# Design review: a nanobody against UPF0147 protein ENO35_04000

The target is the archaeal UPF0147 protein ENO35_04000.

Target sequence: MSKAEEELRAVIEVFDDLIGDQSIPRNLRKVITETKEKLMSKKDSLDLRIASAIFALEDLVNDPSLPIHARSSIFTIIGKLESISSSLS

Starting nanobody, numbered sequentially along the chain: QVQLQESGGGLVQAGGSLRLSCTVSGRISSNSAMGWFRQAAGKGREFVAAMRWSGSRTYHTDSVKGRFTISKDSAKNTMYLQMNSLKPEDTAVYYCAHVDPGRAGSVLDAPDNWGQGTQVTVSS

Modelled complex:
Amino acid sequence: MSKAEEELRAVIEVFDDLIGDQSIPRNLRKVITETKEKLMSKKDSLDLRIASAIFALEDLVNDPSLPIHARSSIFTIIGKLESISSSLS
Amino acid sequence: QVQLQESGGGLVQAGGSLRLSCTVSGRISSNSAMGWFRQAAGKGREFVAAMRWSGSRTYHTDSVKGRFTISKDSAKNTMYLQMNSLKPEDTAVYYCAHVDPGRAGSVLDAPDNWGQGTQVTVSS
Repeated sequence: MSKAEEELRAVIEVFDDLIGDQSIPRNLRKVITETKEKLMSKKDSLDLRIASAIFALEDLVNDPSLPIHARSSIFTIIGKLESISSSLS
Repeated sequence: QVQLQESGGGLVQAGGSLRLSCTVSGRISSNSAMGWFRQAAGKGREFVAAMRWSGSRTYHTDSVKGRFTISKDSAKNTMYLQMNSLKPEDTAVYYCAHVDPGRAGSVLDAPDNWGQGTQVTVSS
């Protein structure tokens, strides 16, 4: 298992925590779930999947109904995904 | 309403450089995602690079990292792909693409608008 795949698995655990967080409105949890599913799908290259996920999460943090603690977790995911992207070479 | 026009393709020797341009006409949101894709003869379309129109963070597929750089010039409404250290396997039609903001999942795998493409041919 590559280091990138290990780090991606750790990111998925944070996704799962957010998906289970009932303080987050249902419509936003659905976006989080869809983003996780696209990130795990092997239909596209990992680089594209990471870039797409980061863009979706950036749109999510701008939603005013997102609780502040969830914003922090989402920024952590974005940072980890950027680290994975920069290490792919 | 967003229209994309690529230019700058051509024939170049291996090891050479080209800069592709994608001129955007129409209204583009600062939150839009923009990207470059390529399609070699007989193959599927492949992601090359992406960035947000308003942002500075860039993403490149592994095979072009360190050689290709996506960038933009907002004053000219133009996105670029600087391609250095070109290899024969980079030969393809290069397309620029645009994704409207606010779509669920910012769908880079299914862009809303495409340019017509510009041929890049790298000879050995």

All structures and binding outcomes here are computed predictions, not measurements.

## Round 1: Y59D, G105Y, L108M

In the starting design, the first incumbent, Y59 rests on target A51, I54 and F55. Binder G105 grazes target S52 and A56, and binder L108 sits against target L48, A51, S52 and F55. The variant is predicted to perform worse than the incumbent. It has no reliable pose, and the three mutations cannot be judged separately.

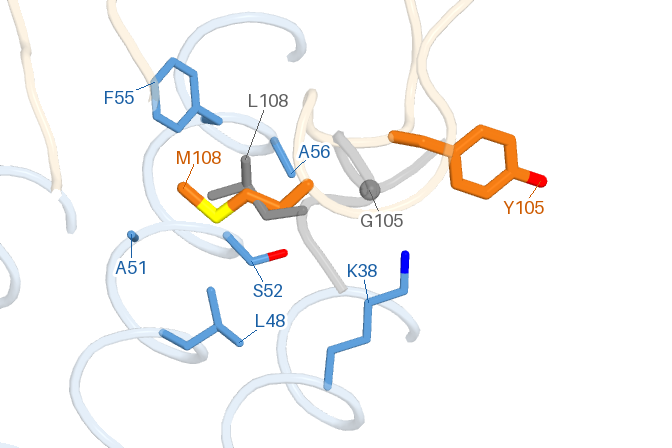
L108M and G105Y, with old side chains in gray and new ones in orange, near target L48, S52, F55 and A56 in blue. Throughout, dashed lines are the polar contacts of just the one model drawn; the text goes by what most predictions agree on, which may be fewer bonds.

## Round 2: A33F

Binder A33, in CDR1, touches target F55. With phenylalanine there, modelled binding holds steady, and the incumbent stays. F33 still meets F55, but the pose shifts: binder A50 also reaches F55, while binder K65 loses its salt bridge to target D47. Such gains and losses may cancel.

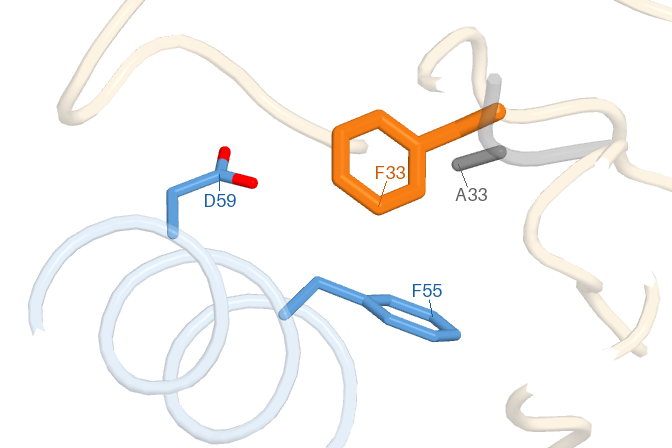
A33F beside target F55 and D59.

## Round 3: R52E

Binder R52, in CDR2, forms salt bridges with target E58 and D59, lies against F55 and hydrogen-bonds to its backbone. Reversing the charge weakens the predicted association. No dependable pose emerges, but repulsion between glutamate and the two target acids is a likely cause.

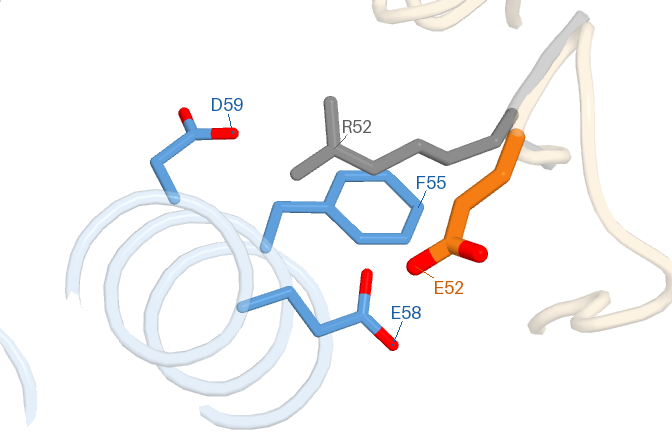
R52E laid onto the incumbent's pose, with target F55, E58 and D59.

## Round 4: L108W

Tryptophan replaces the CDR3 leucine that covers target L48, A51, S52 and F55. The computed strength of binding persists, and the mutation is not kept. W108 contacts only S52, adding a hydrogen bond to it. New backbone hydrogen bonds from binder G102 and R103 to target D59 may offset the lost packing.

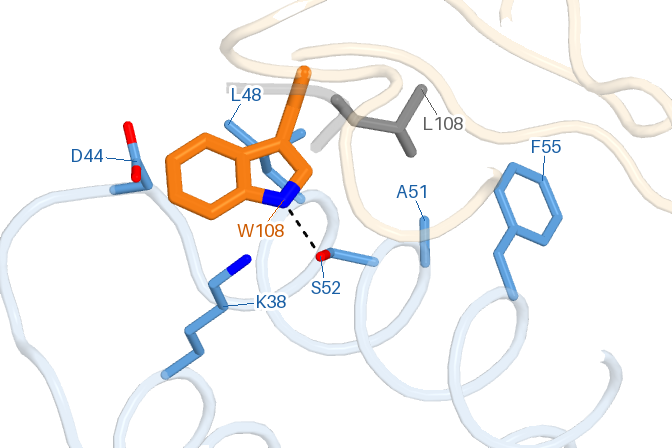
L108W among target L48, A51, S52 and F55.

## Round 5: R52Y, Y59D, D109R

Binder R52 pairs with target E58 and D59, binder Y59 covers target A51, I54 and F55, and binder D109 lies near the like-charged target D44. The variant is the weaker predicted binder and cannot be placed with confidence. Y59D, shared with round 1, plausibly hurts by putting charge on a nonpolar patch, though it is not isolated.

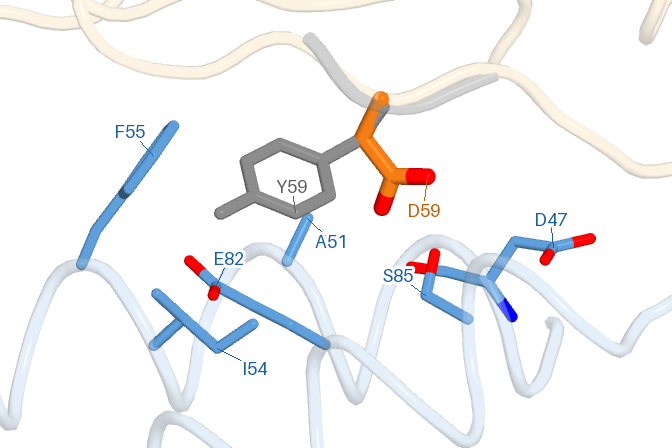
Y59D overlaid on the incumbent's pose, near target A51, I54 and F55.

## Round 6: S106V, L108E

Binder S106 hydrogen-bonds to target D59, and binder L108 occupies the patch around target L48 and F55. The variant is expected to bind less well than the incumbent, and its pose is uncertain. Valine lacks the bonding hydroxyl and glutamate is costly to bury, so either could be responsible.

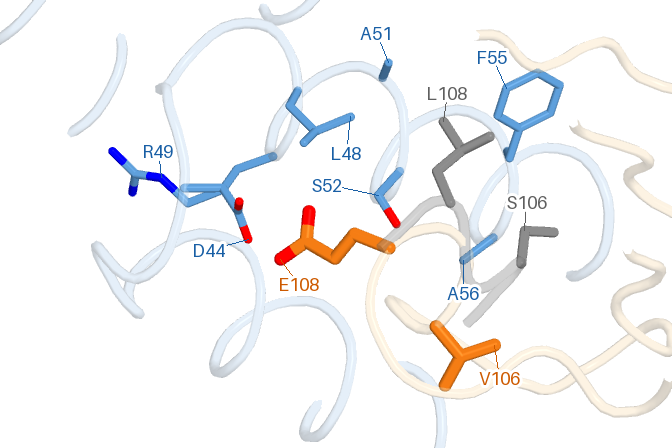
L108E and S106V with target L48, A51, S52 and F55.

## Round 7: G102E, L108M

Binder G102, in CDR3, only brushes target D59, while binder L108 lies on target L48, A51, S52 and F55. Predicted binding stays level, so the incumbent remains. E102 still makes little contact, and M108 keeps all of leucine's partners. A flexible nonpolar chain seems acceptable at 108, which points to Y59D or G105Y as the trouble in round 1.

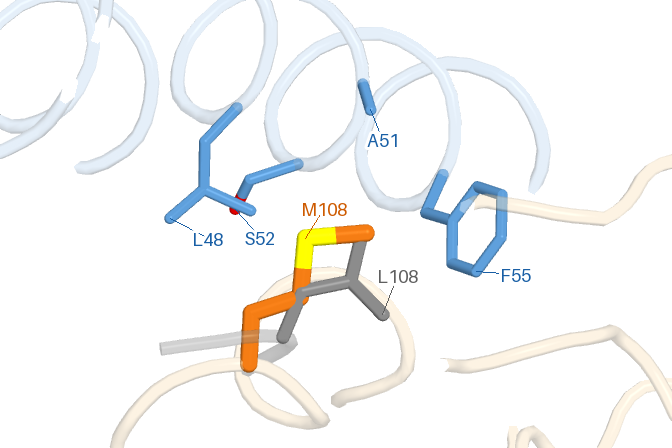
L108M against target L48, A51, S52 and F55.

## Round 8: S30D

Binder S30, in CDR1, has no lasting contact with the target. Aspartate strengthens the modelled association, and this variant becomes the incumbent. D30 makes no stable contact either, but the pose moves. Binder R57 settles on target I54 and F55, and binder Y59 hydrogen-bonds to target D47, while binder R52 and Y59 stop packing against F55. The benefit appears indirect, and the contacts do not show how it arises.

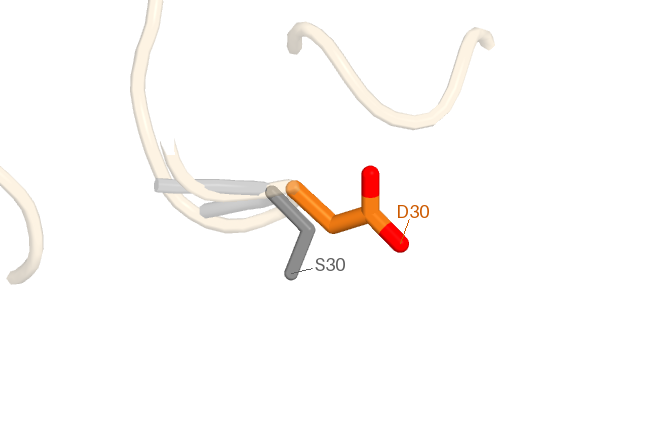
S30D, with the old binder laid onto the new pose and no target residue close enough to draw.

## Round 9: R52E, G102L

Binder R52 still bridges to target E58 and D59, and binder G102 skims D59. Predicted binding strength shrinks sharply, leaving no credible pose. Charge repulsion at 52 would fit round 3, and the effect of leucine cannot be separated from it.

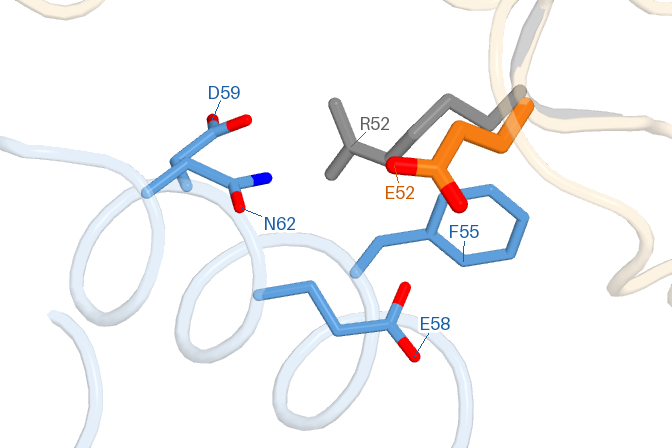
R52E placed on the incumbent's pose, with target F55, E58, D59 and N62.

## Round 10: R52L, G102A, L108A

Binder R52 engages target E58 and D59, binder G102 lightly touches D59, and binder L108 spans target L48, A51, S52 and F55. The variant fares far worse than the incumbent in the prediction. Its placement is unresolved. Alanine probably leaves the patch under 108 poorly covered, but the other mutations may contribute.

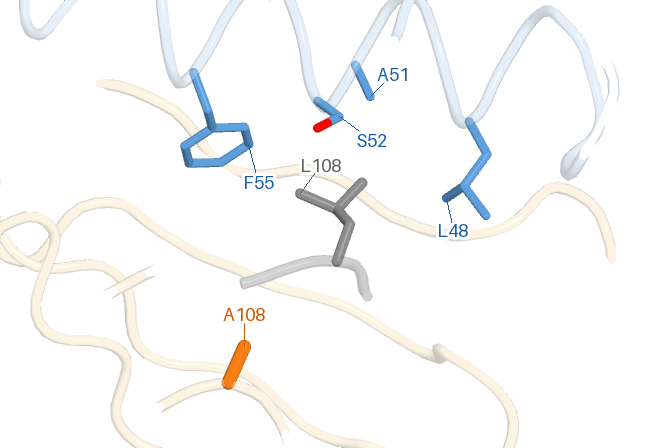
L108A superimposed on the incumbent's pose, facing target L48, A51, S52 and F55.

## Round 11: R52P, G105F, L108M

Binder R52 holds the target's acidic pair, the backbone of binder G105 now hydrogen-bonds to target S52, and binder L108 packs alongside. Computed binding drops steeply, with no trustworthy pose. Since methionine appears tolerated in round 7, likelier causes are proline distorting CDR2 or phenylalanine crowding the close approach at 105.

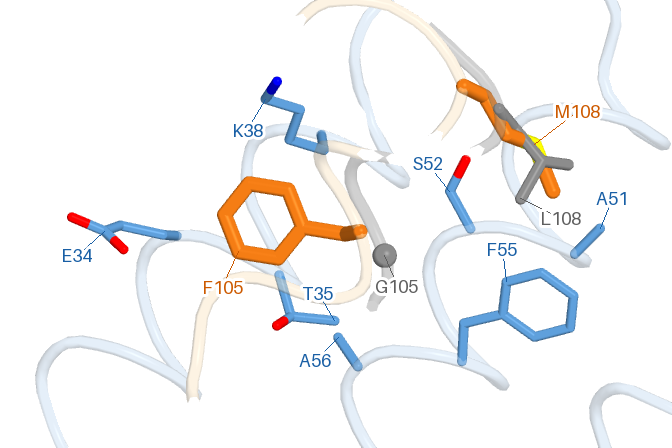
L108M and G105F near target K38, S52, F55 and A56.

## Round 12: N31I, R52L

Binder N31 grazes target D59 and N62. Binder R52 bonds to the backbone of target F55 and pairs with E58 and D59. Together the mutations strengthen the predicted association, and both enter the incumbent.

Binder L52 lies against target F55 and E58, binder Y59 returns to F55, and binder I31 has no persistent contact. The salt bridges at 52 are therefore dispensable in this setting. Nonpolar packing plausibly replaces them, although neither mutation is tested alone.

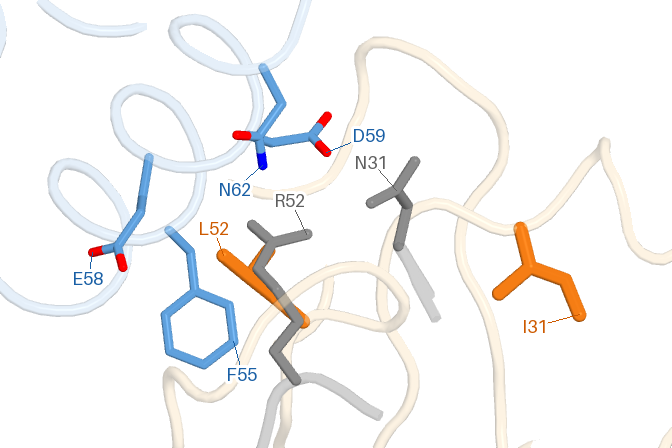
R52L and N31I with target F55, E58, D59 and N62.

## Round 13: G102Y

Binder G102 now just reaches target V31 and D59. With tyrosine, the expected strength of binding falls greatly. No pose is convincing. The rigid ring may not fit here, or the loop in this background may need glycine's flexibility.

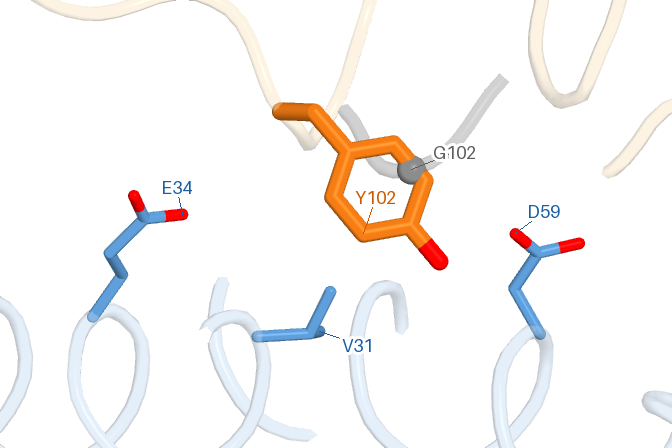
G102Y laid onto the incumbent's pose, near target V31, E34 and D59.

## Round 14: I31N, G102L, D109I

Binder I31 has no regular partner, and binder G102 skirts target V31 and D59. Binder D109 forms a salt bridge with target K38, close to target D44. The variant is much the weaker binder, as modelled.

Binder N31 and L102 both hydrogen-bond to target D59, and binder I109 meets target D44, L48 and S52. The K38 bridge goes, as does the bond from binder G105 to target S52. This mixture does not readily explain so large a drop.

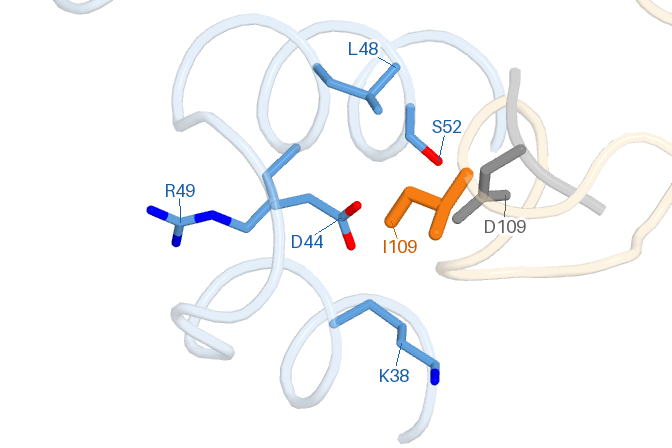
D109I among target K38, D44, L48 and S52.

## Round 15: I31N, V99A, G102L

Neither binder I31 nor V99, in CDR3, holds a contact with the target, and binder G102 is at the edge of target V31 and D59. The variant is predicted to outperform the incumbent and replaces it.

Binder L102 nestles against target L28, L60 and D63, and the backbones of binder L102 and R103 hydrogen-bond to target D59. Binder N31 scarcely reaches the target, and A99 has no steady partner on it. The smaller residue at 99 may let CDR3 seat leucine on a nonpolar site that it misses in round 14.

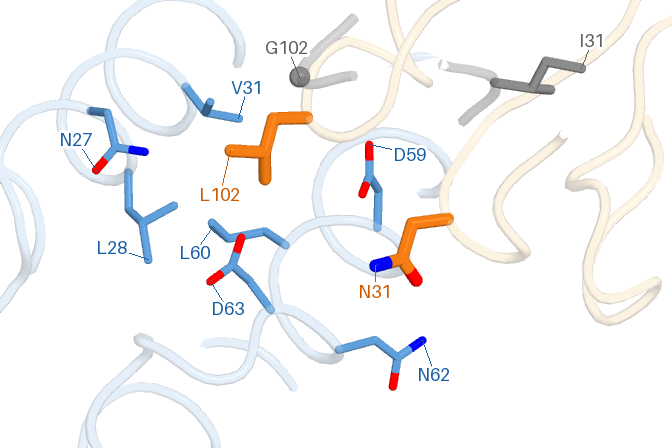
G102L and I31N with target L28, D59, L60, N62 and D63.

## Round 16: L52F, S106D

Binder L52 rests on target F55 and E58, and binder S106 hydrogen-bonds to target K38. Modelled binding falls heavily. Binder F52 extends to target D59 and binder D106 forms a salt bridge with K38, but hydrogen bonds from binder S56 to target E58 and from binder Y59 to target D47 disappear. The larger ring may displace CDR2, or the new charge may be costly to desolvate.

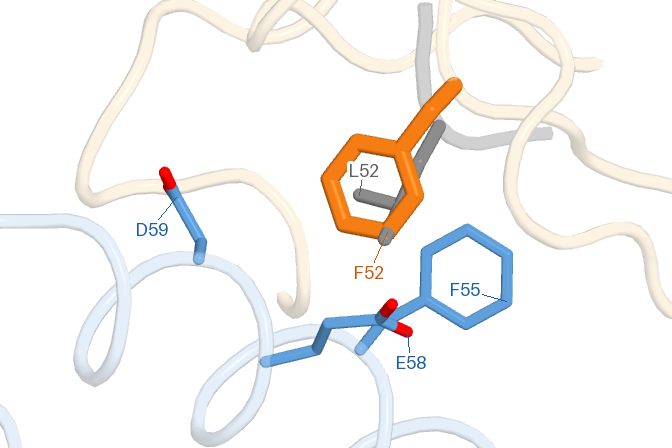
L52F beside target F55, E58 and D59.

## Round 17: D109I

Binder D109 pairs with target K38 while lying near target D44. Isoleucine leaves the predicted association essentially unchanged and is not kept. It packs against target D44, L48 and S52, perhaps compensating for the lost salt bridge.

This variant differs from that of round 14 only by V99A, yet is predicted to bind far better. Alanine at 99 thus matters in this background, probably by shaping the loop.

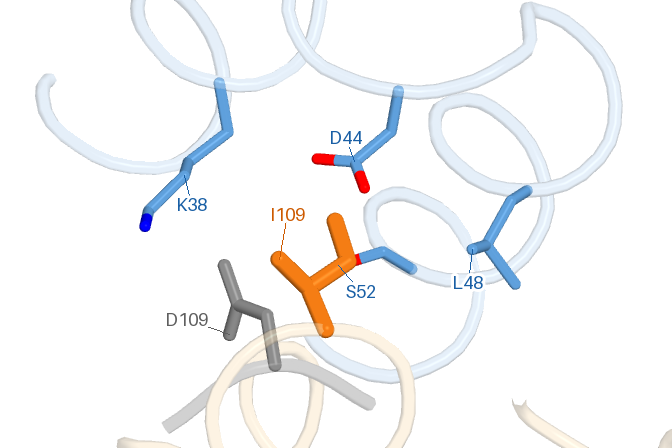
D109I with target K38, D44, L48 and S52.

## The resulting design

The best design comes from round 15 and carries S30D, R52L, V99A and G102L, with N31 restored. It is predicted to bind far better than the start, with a confidently modelled interface.

Final sequence: QVQLQESGGGLVQAGGSLRLSCTVSGRISDNSAMGWFRQAAGKGREFVAAMLWSGSRTYHTDSVKGRFTISKDSAKNTMYLQMNSLKPEDTAVYYCAHADPLRAGSVLDAPDNWGQGTQVTVSS

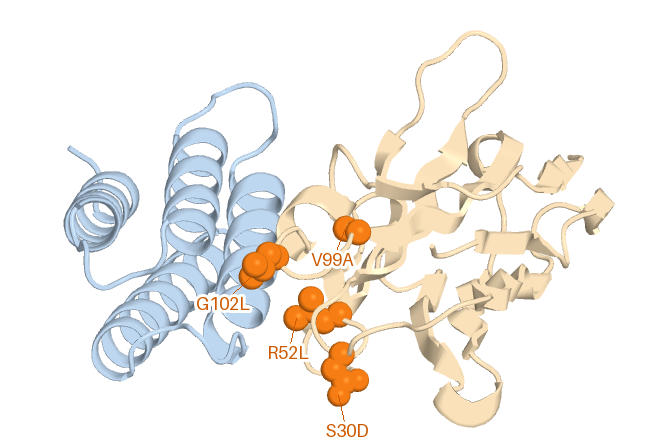
The whole final complex, with the target pale blue, the binder pale orange and side chains that differ from the start as orange spheres.

## What this target wants

The predictions favor nonpolar cover for the helical face around target L48, A51 and F55, supplied by binder L52, Y59, V107 and L108. They also favor binder L102 reaching target L28 and L60, in company with a small residue at 99. Aspartate at binder 30 helps without a steady contact of its own.

Polar contacts surround this core. Binder R57 pairs with target E58 and E82, while the hydroxyls of binder S56, Y59 and S106 bond to target E58, D47 and K38, respectively. The CDR3 backbone bonds to target S52 and D59. Binder position 109 accepts either aspartate or isoleucine.

On the binder, the predictions argue most directly against glutamate at 52 and tyrosine at 102. Aspartate at 59, aromatics at 105, alanine or glutamate at 108, valine or aspartate at 106, and proline or aromatics at 52 also look unfavorable, though each appears only alongside other mutations.